The binder covers a largely hydrophobic patch on a DUF4468 domain-containing protein from Flavobacteriaceae, made of an exposed loop, the helix after it and neighbouring strands.

Target sequence: MNKIFILFSLVSVLTFGQENYNFQIVNNQLEWQYVYETEMTKSEIEGLLKSNGIFKNLSINENLITGNIENISADYKGAGKTLMGTSFYVLNSTINGFFMFEFKDGKYRISLNGINLRTTNESSYGVISIASANAINPLSAYVIKNSKLRNVFLSNGDAKIYNHTFYTLFDFSKYQIKTTDW

Starting nanobody sequence: QVQLVESGGGSVQAGGSLRLSCAASGNSLIVYVMGWFRQGPGKEREGVASILISTGTTYYTDSVKGRFTISQDNAKNTIYLQMNSLKPEDTAMYFCAGRFVRPSPDGGLVESLYWGRGTQVTVSS

Nothing here is measured: all structures and binding effects are computational predictions. Residues are numbered sequentially along each chain, not by an antibody scheme. Every substitution is in the nanobody, and each variant is compared with its parent, the best design so far.

What happens when I30Y, V101A and L109R are combined? In CDR1, Ile30 lies against target Ser124, Tyr125 and Ile130. In CDR3, Val101 touches target Ile130, and Leu109 touches Phe88 and Ile130. Predicted affinity is much lower, and no reliable pose emerges. Adding bulk, removing bulk and introducing charge around one hydrophobic spot probably spoils the fit, though the effects cannot be separated.

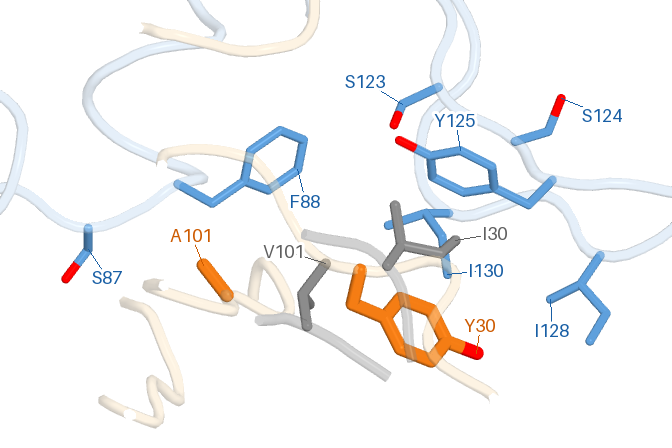
I30Y and V101A overlaid on the parent's pose near target Phe88, Tyr125 and Ile130, with old side chains gray, new ones orange and target residues blue. These views use one predicted model apiece and draw its polar contacts as dashes; the description keeps to bonds found in a majority of the models.

How do Y32F and T57I fare? Tyr32 in CDR1 rests on target Phe88, while Thr57 in CDR2 grazes Tyr76 and Leu83. The pair is predicted to be neutral, so the parent stays. Phe32 touches both Phe88 and Leu91 of the target, and Ile57 remains peripheral. The tyrosine hydroxyl appears dispensable.

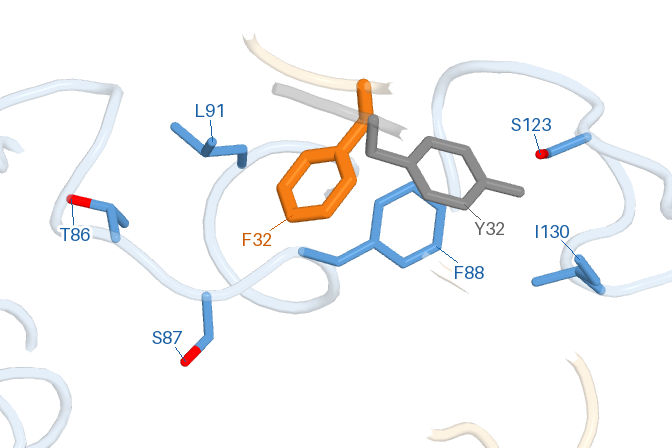
Y32F beside target Phe88 and Leu91.

What does E111D do? Glu111 in CDR3 contacts target Ser87 and Phe88 and hydrogen-bonds to the Phe88 backbone. The substitution is expected to hurt, and the pose becomes uncertain. Aspartate keeps the charge but is a carbon shorter, which may make that bond harder to form in this parent.

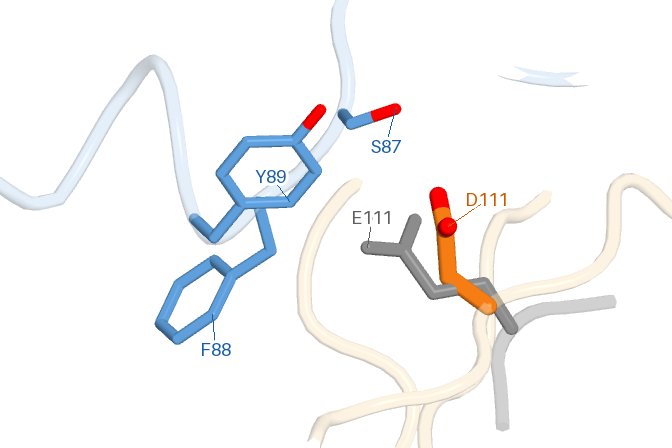
E111D beside target Ser87, Phe88 and Tyr89.

What follows from S28G, Y32F and P103L? Ser28 in CDR1 has no stable target contact, Tyr32 meets target Phe88, and Pro103 in CDR3 sits on Ile128 and Ile130. The modelled interface improves, and this variant becomes the parent. The Gly28 backbone hydrogen-bonds to target Tyr125, Phe32 adds Leu91, and Leu103 only brushes Ile128, Ser129 and Ile130. Elsewhere, binder Ile30 gains target Ser123 and Arg99 bonds to the Thr86 backbone, while Leu109 loses Ile130. Glycine's flexibility may let CDR1 settle closer, but no single substitution can be credited.

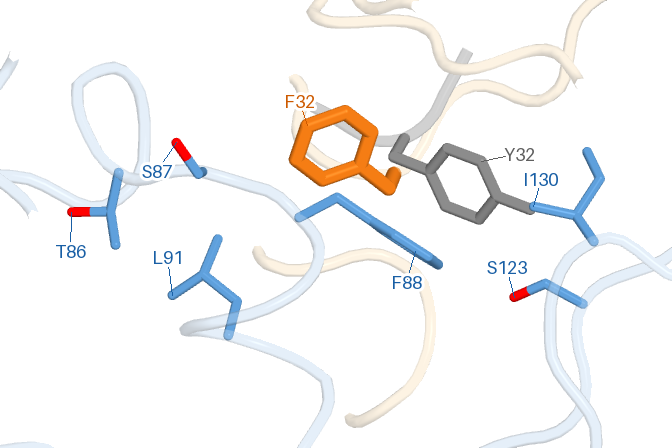
Y32F with target Ser87, Phe88 and Leu91.

Does L29S matter? Leu29 in CDR1 makes no lasting contact with the target. The substitution is predicted to stabilize the complex greatly and is carried forward. Ser29 only skims target Tyr125, but the binder's Gly26 backbone now bonds to that tyrosine, Phe32 gains Ser87 and Leu113 gains Met84. Binder Ile30 loses target Ser124, and Tyr59 loses Thr82. The benefit seems indirect, perhaps because a small neutral residue lets the loop rearrange.

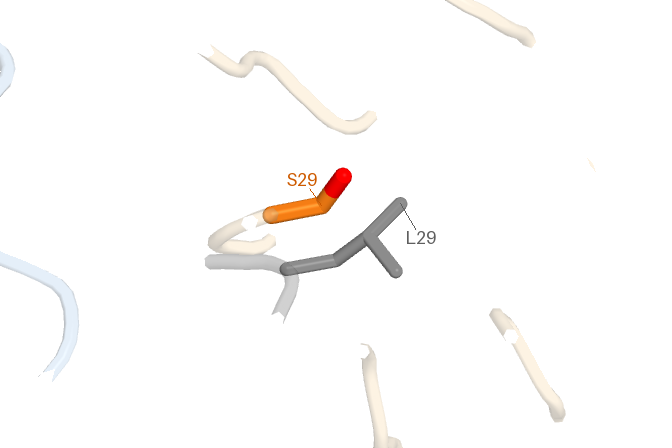
L29S, with no target residue close enough to be drawn.

What about S29D, F32Q and V101A together? Ser29 skims target Tyr125, Phe32 contacts Ser87, Phe88 and Leu91, and Val101 touches Phe88 and Ile130. The modelled interface deteriorates sharply, leaving no dependable pose. Glutamine and alanine both offer less nonpolar surface to target Phe88, a plausible cause, though the aspartate may contribute.

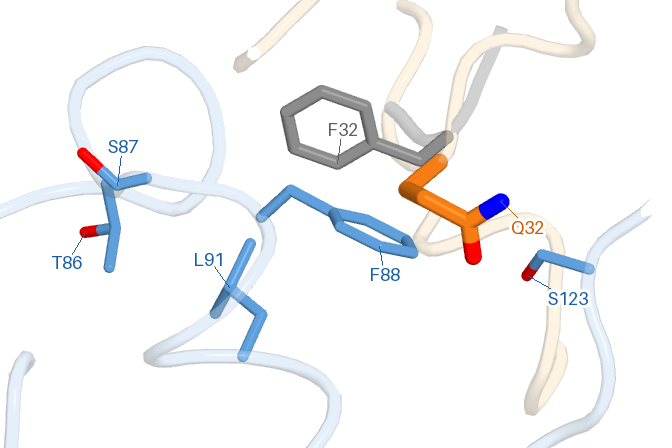
F32Q overlaid on the parent's pose near target Ser87, Phe88 and Leu91.

How does the parent respond to T58I with E111D? Thr58 in CDR2 has no steady target contact, and Glu111 still touches target Ser87 and Phe88 and bonds to the Phe88 backbone. Predicted affinity is higher, and both substitutions are kept. Asp111 retains the hydrogen bond without the packing, while Ile58 makes no steady contact either. These contacts do not explain the gain. Since E111D alone was unfavorable earlier, its effect may depend on Ile58 or on the intervening substitutions.

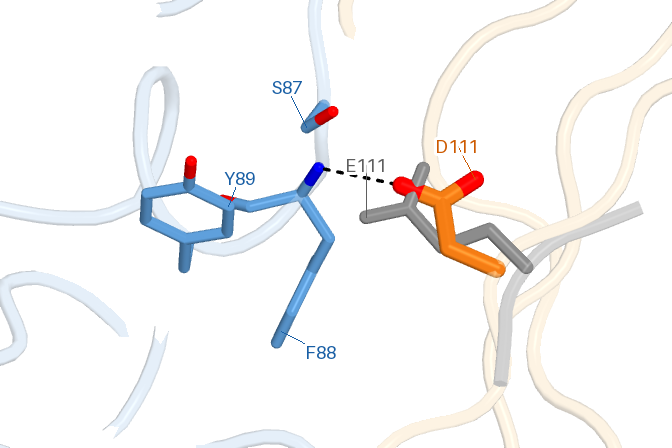
E111D near target Ser87, Phe88 and Tyr89.

What is the effect of I30L and S50P? Ile30 lies on target Tyr125 and Ile130, and Ser50 in CDR2 lightly touches Leu83 and Met84. The pair is predicted to be strongly deleterious. Leu30 contacts target Ser123 and Ile130 but no longer Tyr125, Pro50 grazes only Leu83, and binder Ser54 loses target Asn121. Leucine's different branching may fit less well, or proline may distort the start of CDR2.

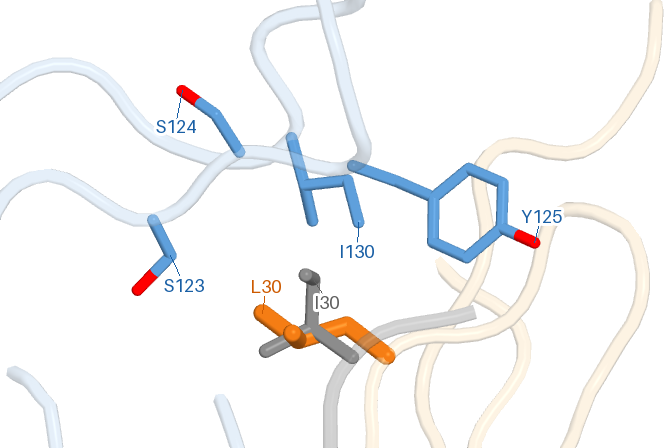
I30L among target Ser123, Ser124, Tyr125 and Ile130.

What comes of R99I? Arg99 in CDR3 lies against target Met84 and hydrogen-bonds to the backbone of Met84 and Thr86. Predicted affinity is far lower, with no reliable pose. Isoleucine has neither arginine's reach nor its hydrogen-bond donors, so it probably cannot hold this target loop.

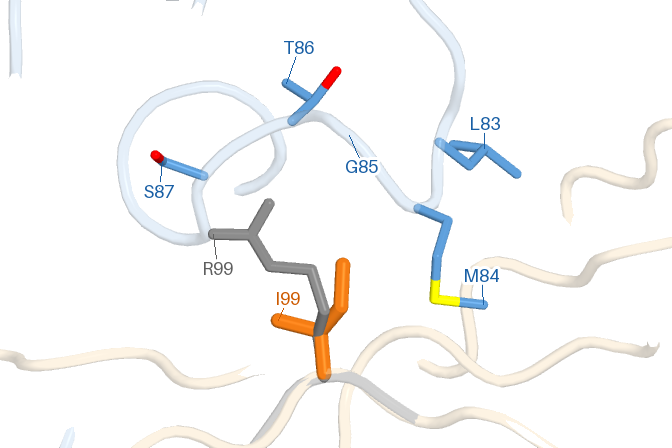
R99I overlaid on the parent's pose by target Met84, Gly85 and Thr86.

How do G26I, G28M and L103N perform? Both glycines bond through their backbones to target Tyr125, and Leu103 now rests on Ile128 and Ile130. The set is predicted to destabilize the complex severely, and its pose is unresolved. Bulky side chains could disturb the CDR1 backbone, and polar asparagine is a poor match for isoleucines; either might be responsible.

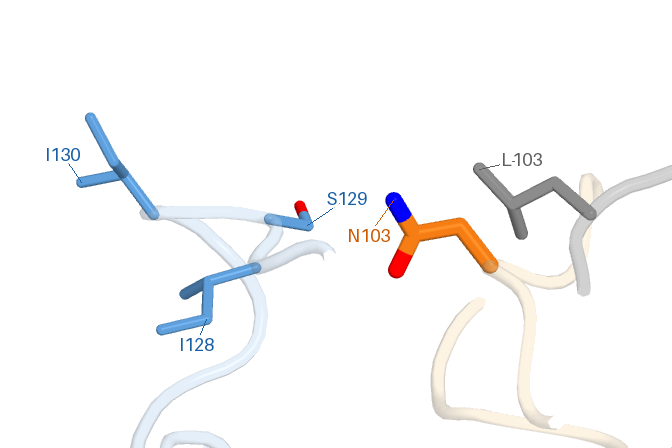
L103N next to target Ile128, Ser129 and Ile130.

What does F32L do by itself? Phe32 sits against target Ser87, Phe88 and Leu91. This substitution is expected to hurt badly, and no convincing pose is found. Leucine is still hydrophobic, so the site appears to need the broad, flat ring that phenylalanine and tyrosine share.

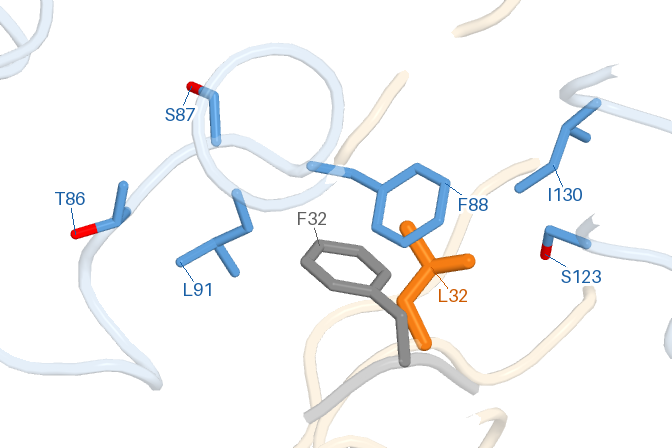
F32L facing target Ser87, Phe88 and Leu91.

And S29D on its own? Ser29 has only a glancing contact with target Tyr125. Predicted affinity is lower. Asp29 makes the same light contact, so the contacts offer no explanation. A negative charge may be less suited to this loop than neutral serine.

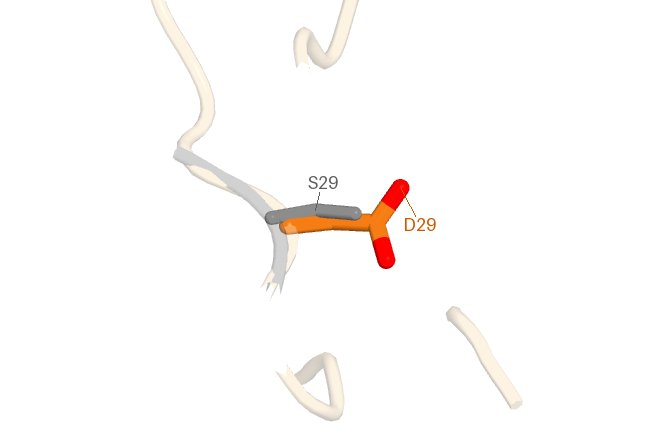
S29D, with no target residue near enough to be shown.

Where do F32L, S50R and L103T lead? Phe32 contacts target Ser87, Phe88 and Leu91, Ser50 grazes Leu83 and Met84, and Leu103 covers Ile128 and Ile130. The modelled interface deteriorates greatly, with no trustworthy pose. F32L alone does as much, so little can be concluded about its companions.

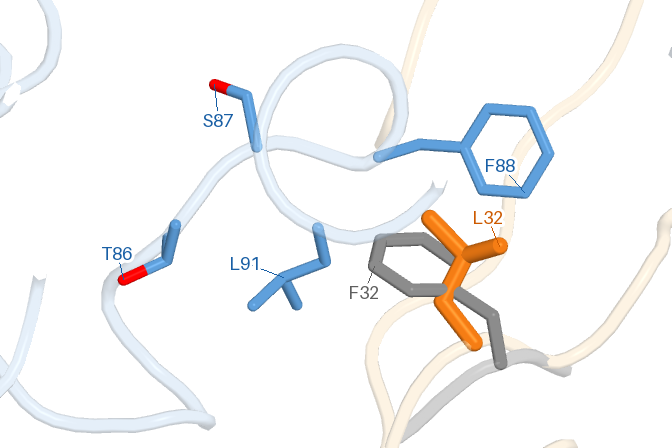
F32L overlaid on the parent's pose beside target Phe88 and Leu91.

What happens with L52V and R99Y? Leu52 in CDR2 touches target Leu83 and Leu91, and Arg99 bonds to the backbone of Met84 and Thr86. The variant is predicted to be highly deleterious, and its placement is uncertain. Tyrosine, like isoleucine, probably cannot reproduce arginine's bonds, and the shorter valine may also lose packing.

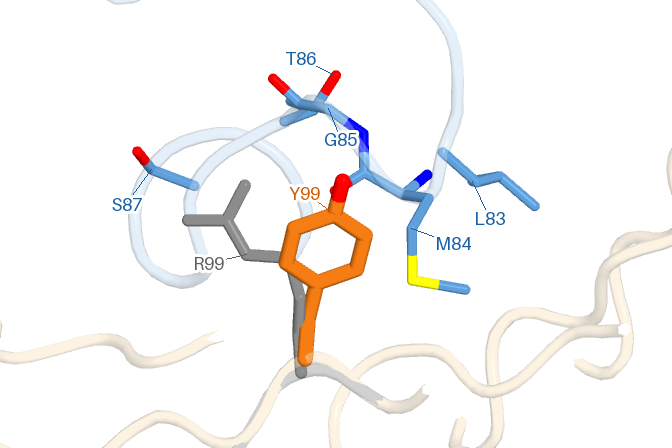
R99Y overlaid on the parent's pose near target Leu83, Met84 and Thr86.

How does G98D turn out? Gly98 in CDR3 just brushes target Met84. The substitution is predicted to destabilize the complex strongly, and no clear pose remains. Aspartate likely adds bulk and charge where the methionine needs room and nonpolar surroundings.

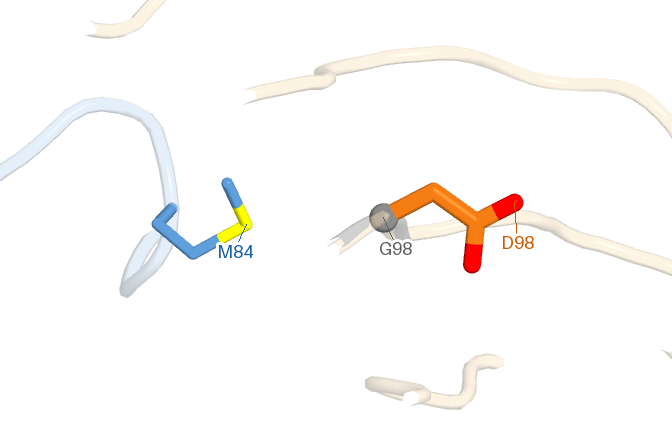
G98D overlaid on the parent's pose beside target Met84.

The best design overall carries S28G, L29S, Y32F, T58I, P103L and E111D. Its predicted affinity is much higher than that of the starting nanobody, and its interface is modelled with confidence.

Final sequence: QVQLVESGGGSVQAGGSLRLSCAASGNGSIVFVMGWFRQGPGKEREGVASILISTGTIYYTDSVKGRFTISQDNAKNTIYLQMNSLKPEDTAMYFCAGRFVRLSPDGGLVDSLYWGRGTQVTVSS

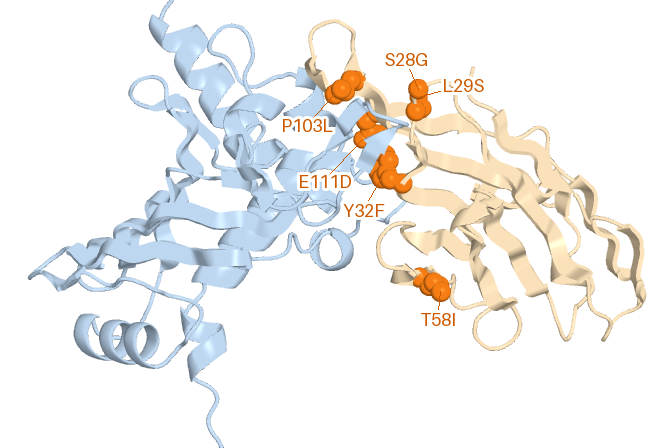
The final complex, with the target pale blue, the binder pale orange and side chains that differ from the start as orange spheres.

For this target, the predictions favor a hydrophobic surface anchored by hydrogen bonds to backbone. Target Met84 is surrounded by binder Val33, Phe37, Ala97 and Leu113, with Arg99 bonding to its loop and Gly98 leaving room. Target Phe88 and Leu91 suit an aromatic ring at binder position 32, supported by Leu52, Val101 and Leu109, while an acidic residue at 111 bonds to the Phe88 backbone. The target's Tyr125, Ile128 and Ile130 pair with nonpolar binder residues at 30, 101 and 103, and with a CDR1 bearing glycines at 26 and 28 and a small neutral residue at 29.

The clearest predicted liabilities are replacing Arg99, losing the ring at 32, and placing aspartate at 98 or, less severely, at 29. Bulk at 26 and 28, changes at 30, 50 and 52, alanine at 101 and polar residues at 103 or 109 also warrant caution, although these appear only in combinations.